# Designing a minibinder against ribosomal protein bS6

A site that mixes greasy and charged groups poses a chemical problem: a binder must cover the nonpolar side chains without stranding polar groups away from water. The target here, small ribosomal subunit protein bS6 from a Paracoccaceae bacterium, offered such a site across its strands and neighbouring loops. All structures and changes in binding were computed, not measured.

Target sequence: MPKYEHVMIARQDLSNMQAEGLVEHFSKVLAENDGNVLDTEYWGLKTMAYKVNKNRKGHYAFIKSEASASAVQEMERLMRLHEDVMRVMTIKVKTHEEGPSVMMGSKQRHREDKPESTPVDDSKSKSGDE

Starting binder, 84 residues: GPDDELSDEEKVRAFSQFLRRAMRESLEQQPYPIFSFVFDMLGIRSIEIVRKALAIHNAKLRAEGEELFTIDEALMLEIIRKLQ

Each round edited the template, meaning the best binder so far, and was judged against it.

## Round 1

Leu27 to Lys: a far worse binder, by prediction. Leu27, in the binder's second helix, had only grazed target Ile91, yet with Lys no reliable binding pose emerged. A charge beside that nonpolar side chain may have been costly to bury. The template was unchanged.

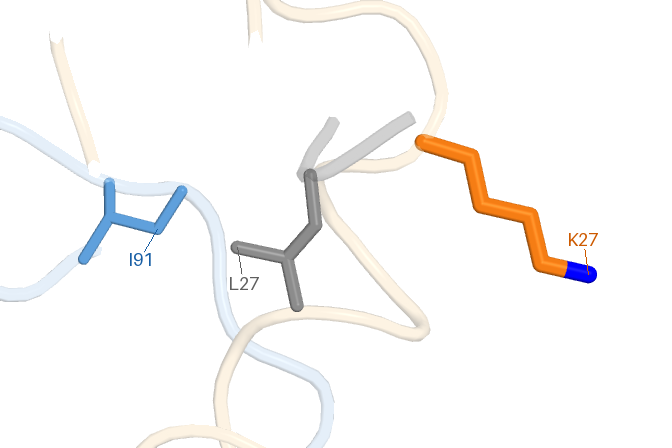
Leu27 to Lys, laid onto the earlier pose near target Ile91, with the old side chain gray, the new one orange and target residues blue. Each close-up shows one of several predicted models, with close polar atoms joined by dashes; the text counts only contacts that most of the models share.

## Round 2

Taken alone, the Arg45 to Lys variant was predicted to bind more tightly, and it became the template. In the loop after the second helix, Arg had brushed target Ala49, whereas Lys held no lasting contact. The binder also shifted on the target, so the benefit may have come from the new seating.

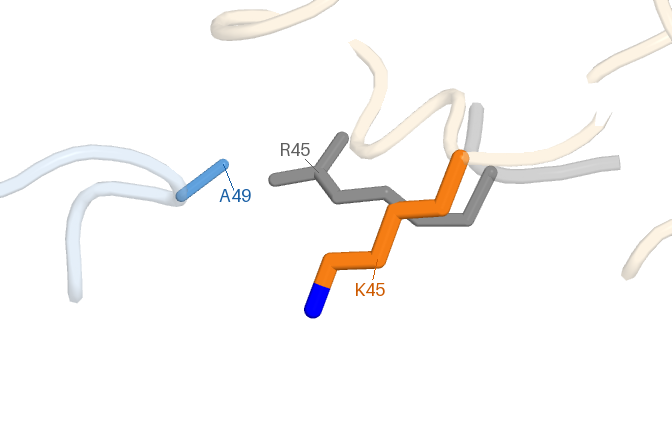
Arg45 to Lys, near target Ala49.

## Round 3

The Glu10 to Ala variant, modelled with the target, was seemingly a weaker binder and was dropped. From the first helix, Glu10 had formed a salt bridge with target Arg109. Ala, short and uncharged, made no steady contact, and losing the charge pair plausibly explained the cost.

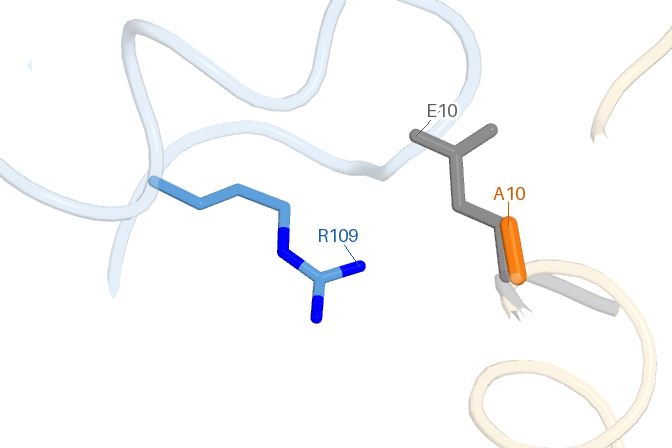
Glu10 to Ala, near target Arg109.

## Round 4

Together, Pro2 to Asn, Arg21 to Val and Ala22 to Ser left predicted affinity lower, and were discarded. Arg21, in the first helix, had formed salt bridges with target Glu5 and Glu97. Val lost these but kept the backbone hydrogen bond to target Lys94. In the next loop, Ser22 only skimmed target Ile91, where Ala had packed, while position 2 stayed off the interface. The lost charge pairs were a likely cause, though no edit was isolated.

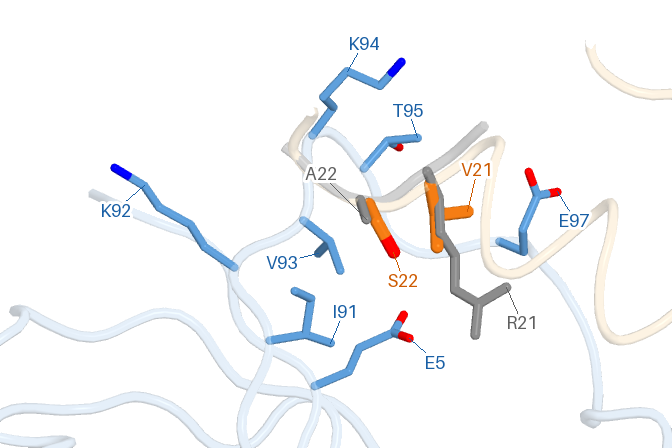
Arg21 to Val and Ala22 to Ser, with target Glu5, Ile91, Lys94 and Glu97.

## Round 5

Asp40 to Gln: essentially no change in predicted binding, so the template stayed. Asp40, in the second helix, had hydrogen-bonded to target Tyr60 and the backbone of target Ala49 and Tyr50. Gln barely reached them. Perhaps those bonds had only just repaid the cost of taking a carboxylate out of water.

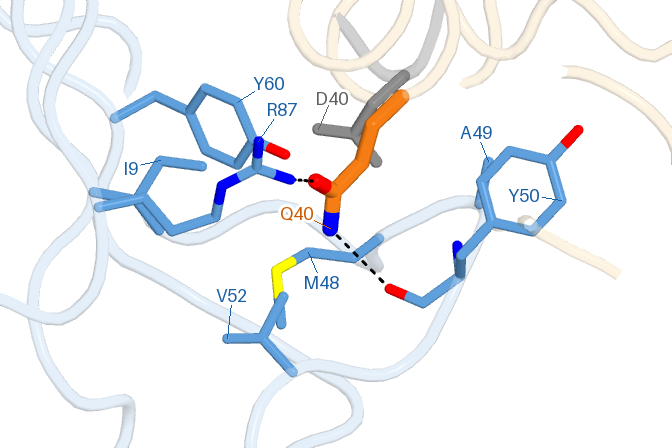
Asp40 to Gln, with target Ala49, Tyr50, Tyr60 and Arg87.

## Round 6

The variant combining Ser26 to Tyr with Asp40 to Gln was expected to bind more tightly, and both edits entered the template. In the second helix, Ser26 had scarcely touched target Ile91 and Lys92, but the broad Tyr ring packed against both. Binder Leu27 also settled onto Ile91, and Gln40 traded Asp's hydrogen bonds for packing on target Tyr50. Since Gln40 alone had been neutral, Tyr26 probably supplied the gain, alone or in concert with it.

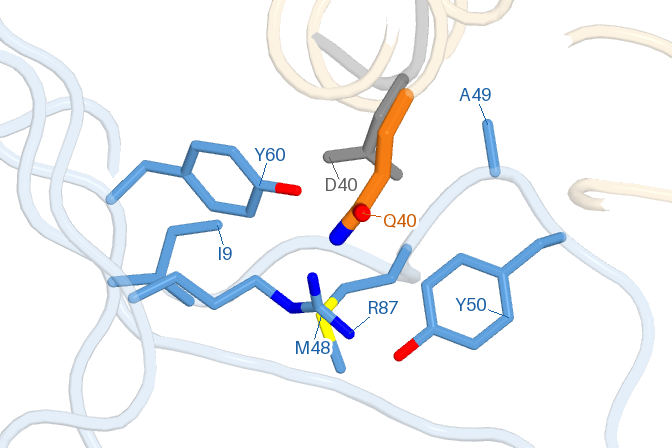
Asp40 to Gln, with target Ala49, Tyr50 and Tyr60.

## Round 7

The variant with Pro31 to Ser and Glu66 to Lys was modelled as a much weaker binder and set aside. Neither position, in the second helix and a later loop respectively, had steady target contact before or after. Even so, binder Ala22 and Leu27 came off target Ile91, and Tyr26 came off target Lys92. The contacts did not reveal how the edits caused this.

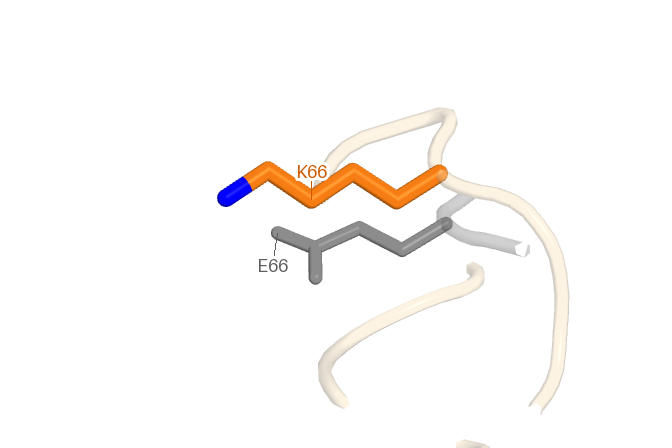
Glu66 to Lys, with no target residue close enough to draw.

## Round 8

It seemed that Met23 to Asp with Ala63 to Lys left computed affinity about where it was, and the template stood. Loop residue Asp23 kept Met's backbone hydrogen bond and packing with target Lys92, but no longer lay against target Val93 and Lys94. Position 63, in the third helix, remained off the interface. Some packing on target Ile91 and Met89 also lapsed. A main-chain bond can survive a side-chain swap, which may explain the tolerance.

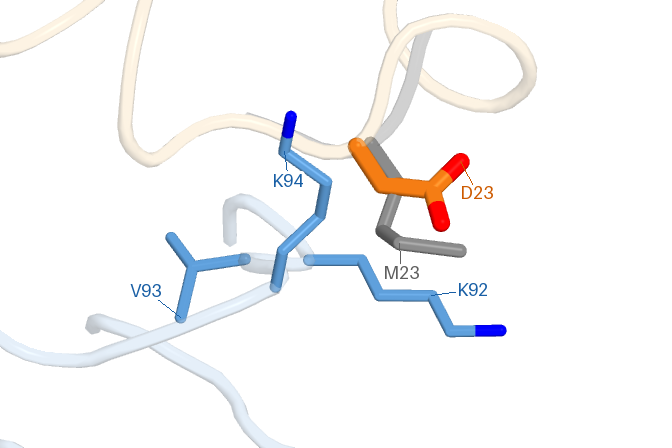
Met23 to Asp, with target Lys92, Val93 and Lys94.

## Round 9

Asp4 to Val, Tyr26 to Lys and Lys45 to Thr: a far worse binder in the model, and none was kept. Lys26 still packed on target Ile91 but lost target Lys92, whose like charge may have repelled it. Binder Leu27 also left Ile91. In the loops, Thr45 packed on target Tyr50 where Lys had met target Ala49, and position 4 remained a glancing contact. Blame could not be assigned to one edit.

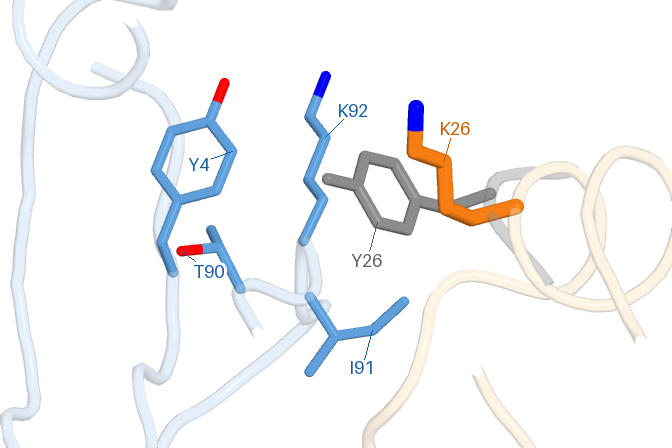
Tyr26 to Lys, with target Tyr4, Ile91 and Lys92.

## Round 10

The variant carrying Gln30 to His, Pro31 to Ser and Leu77 to Glu was predicted to bind more tightly and became the template. None of these positions, in the second and fourth helices, steadily touched the target before or after. Elsewhere, binder Ile34 gained packing on target Met89, Ser36 hydrogen-bonded to target Arg87, and Gln40 bonded to the backbone of target Tyr50, although Arg21 lost its salt bridge to target Glu97.

The edits may have adjusted how the second helix lay. Ser31's presence here also cast suspicion on Lys66 in round 7, without proving the case.

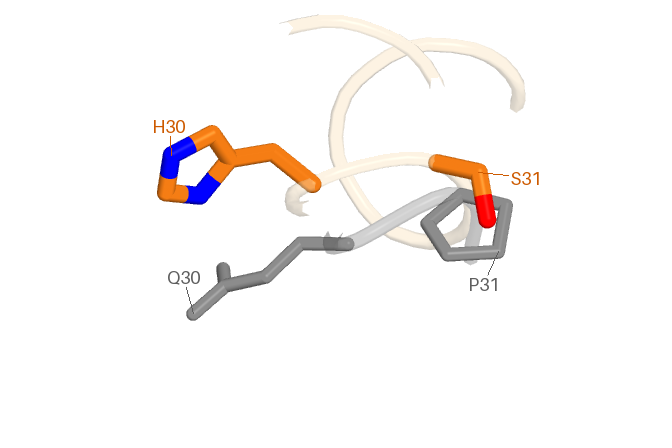
Gln30 to His and Pro31 to Ser, with no target residue close enough to draw.

## Round 11

Modelled in complex, the variant with Phe18 to Ile, Tyr26 to Phe and Leu83 to Phe was seemingly no different as a binder, and was not adopted. Ile18, in the first helix, barely reached target Ile91, where Phe had packed. Phe26 still covered Ile91 and target Lys92, and Phe83, in the fourth helix, lay on target Tyr50 as Leu had. Keeping these positions nonpolar may have offset small losses nearby.

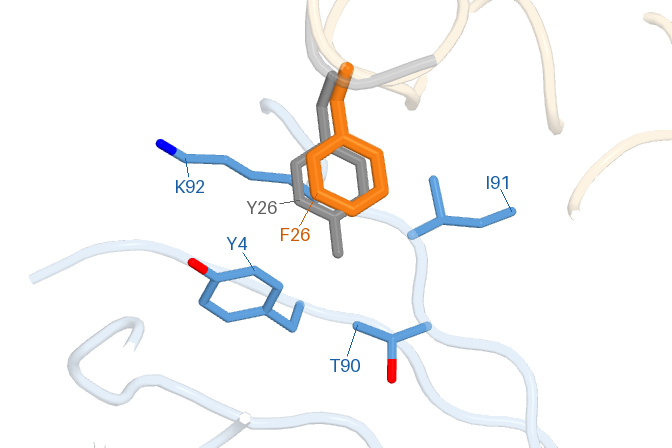
Tyr26 to Phe, with target Tyr4, Thr90, Ile91 and Lys92.

## Round 12

Phe37 to Gln with Gln84 to Ile left predicted affinity far lower, and both were rejected. From the second helix, Phe37 had spanned target Val7, Ile9, Arg87, Val88 and Met89. Gln retained only Met89, and the hydrogen bonds from binder Ser36 and Gln40 disappeared. The terminal residue 84 merely lost a faint touch on target Tyr50. Replacing a ring with a polar amide on this largely greasy patch was the likelier cause.

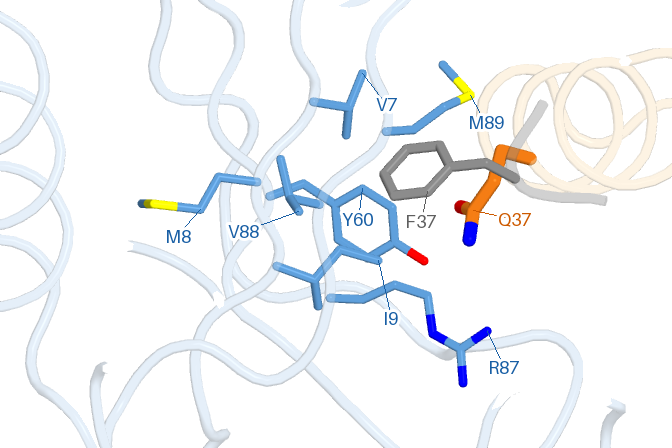
Phe37 to Gln, with target Val7, Ile9, Arg87, Val88 and Met89.

## Round 13

Glu10 to Met, Ile34 to Leu and Ile44 to Thr: a much worse predicted binder, leaving the template as it was. Glu10 had no steady contact in this template, and Met only brushed target Val102. Leu34, in the second helix, preserved packing on target Met89 and Ile91. Loop residue 44 lost its backbone hydrogen bond to target Tyr50, but the contacts hardly explained so large a drop.

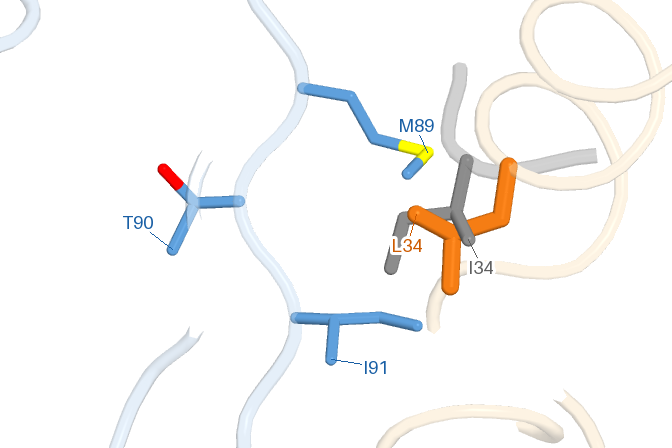
Ile34 to Leu, with target Met89, Thr90 and Ile91.

## Round 14

The variant with Phe37 to Leu, Leu42 to Val and Lys45 to Tyr was expected to bind far less tightly and was discarded. No trustworthy pose was found. In the template, Phe37 had covered the strand patch, nearby Leu42 had grazed target Met103, and Lys45 had bonded to the backbone of target Ala49 and packed on target Tyr50. Leu may have been too small to replace the ring, though the other edits could have contributed.

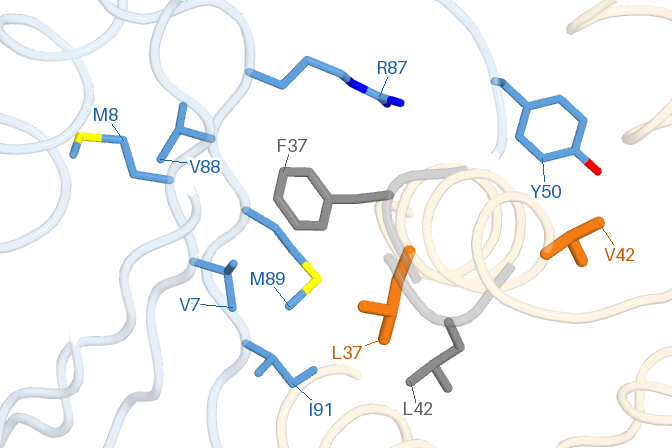
Phe37 to Leu and Leu42 to Val, laid onto the earlier pose near target Val7, Tyr50 and Met89.

## Round 15

The Met41 to Leu variant was seemingly a weaker binder in the model and was not retained. Met41, in the second helix, had packed among target Val7, Trp43, Tyr60 and Met103. Branched, shorter Leu missed Val7, and the pose shifted. Despite some new contacts, including a restored salt bridge to target Glu97, binder Ser36, Phe37 and Val38 lost contacts with target Arg87, Val88 and Met89, respectively. Met's flexible reach probably suited this pocket better.

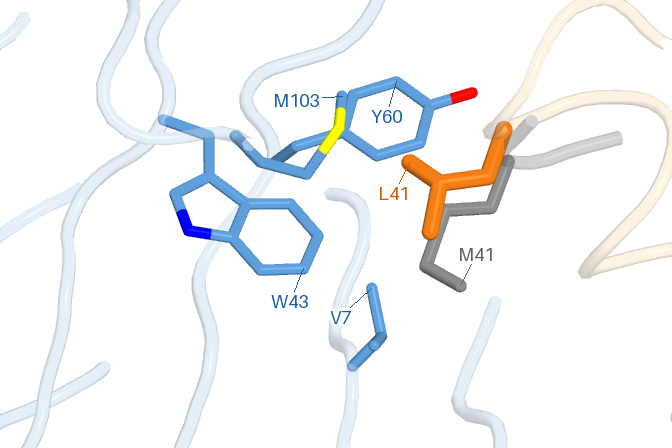
Met41 to Leu, with target Val7, Trp43, Tyr60 and Met103.

## Round 16

Phe37 to Lys, Gly43 to Phe and Lys45 to Trp left computed affinity far lower, and the template stood. Again no dependable pose emerged. Lys37 would have brought a charge to the greasy patch beside target Arg87. Large rings at positions 43 and 45 may also have crowded the binder loop near target Ala49, which Gly43 had barely touched. These effects could not be separated.

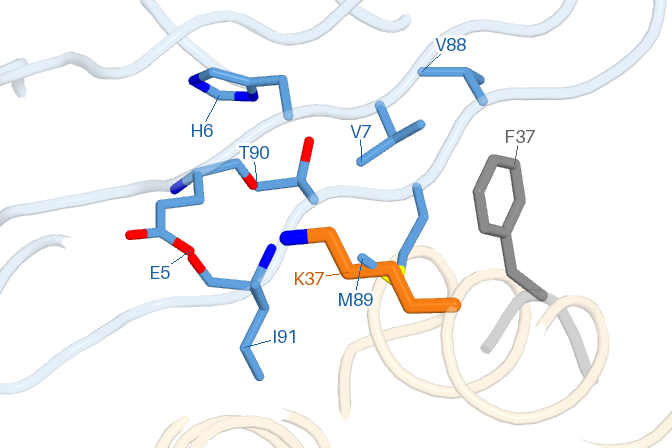
Phe37 to Lys, laid onto the earlier pose near target Val7, Val88 and Met89.

## Round 17

Tyr26 to Phe: no real change in predicted binding, so Tyr stayed. Phe gave up contact with target Tyr4 but kept packing on target Ile91 and Lys92. In agreement with round 11, the ring appeared to matter more than its hydroxyl.

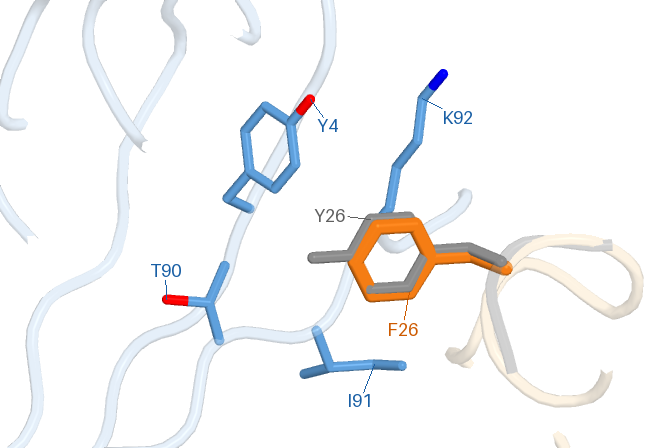
Tyr26 to Phe, with target Tyr4, Ile91 and Lys92.

## Round 18

Taken alone, the Met41 to Ala variant was predicted to bind much less tightly and was rejected. Ala lost target Val7 and Trp43 and barely reached target Tyr60 and Met103. Hydrogen bonds from binder Arg20 to target Lys94, and from Gln40 to target Tyr50, also vanished. The progression from Met to Leu to Ala suggested a growing penalty for underfilling the pocket.

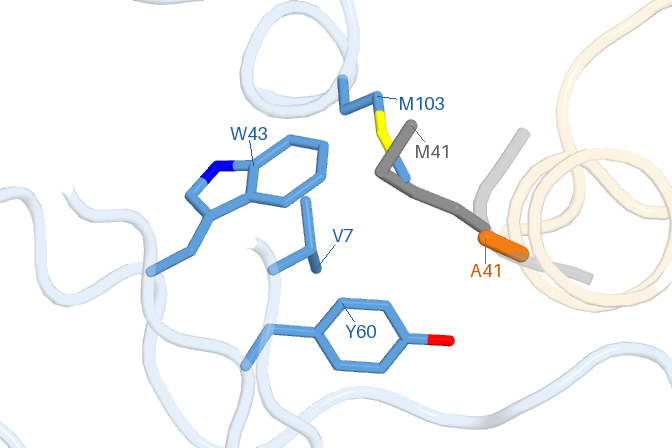
Met41 to Ala, with target Val7, Trp43, Tyr60 and Met103.

## What the target wanted

The best design came from round 10 and carried Tyr26, His30, Ser31, Gln40, Lys45 and Glu77. It was predicted to bind far better than the starting design, with a confidently modelled interface.

Final sequence: GPDDELSDEEKVRAFSQFLRRAMREYLEQHSYPIFSFVFQMLGIKSIEIVRKALAIHNAKLRAEGEELFTIDEALMEEIIRKLQ

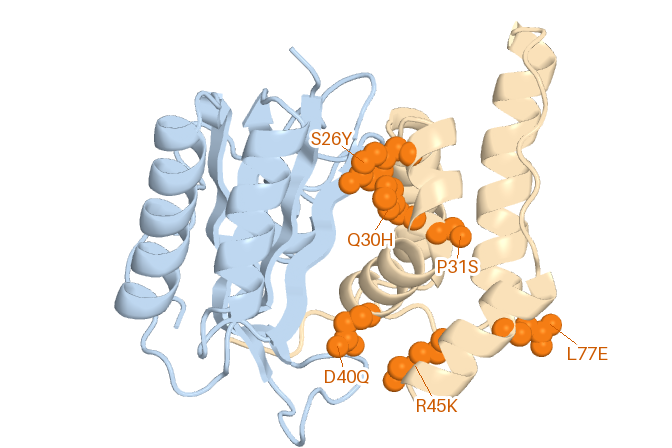
The whole final complex, with the target pale blue, the binder pale orange and side chains that differ from the start as orange spheres.

The predictions favored a nonpolar centre on the binder's second helix: a long, flexible Met41 between target Val7 and Trp43, an aromatic ring at 26 over target Ile91 and Lys92, and Leu27 beside Ile91. They also supported Phe37 on the strand patch, although it was only ever replaced alongside other edits.

Around that centre, the favored design placed Arg21 against target Glu5, made backbone hydrogen bonds from positions 21 and 23 to target Lys94 and Lys92, and held the target's Ala49 and Tyr50 with Gln40, Ile44 and Lys45. The predictions argued against a positive charge at 27, shorter side chains at 41 and, less directly, giving up the rings at 26 and 37 or the charge at 21.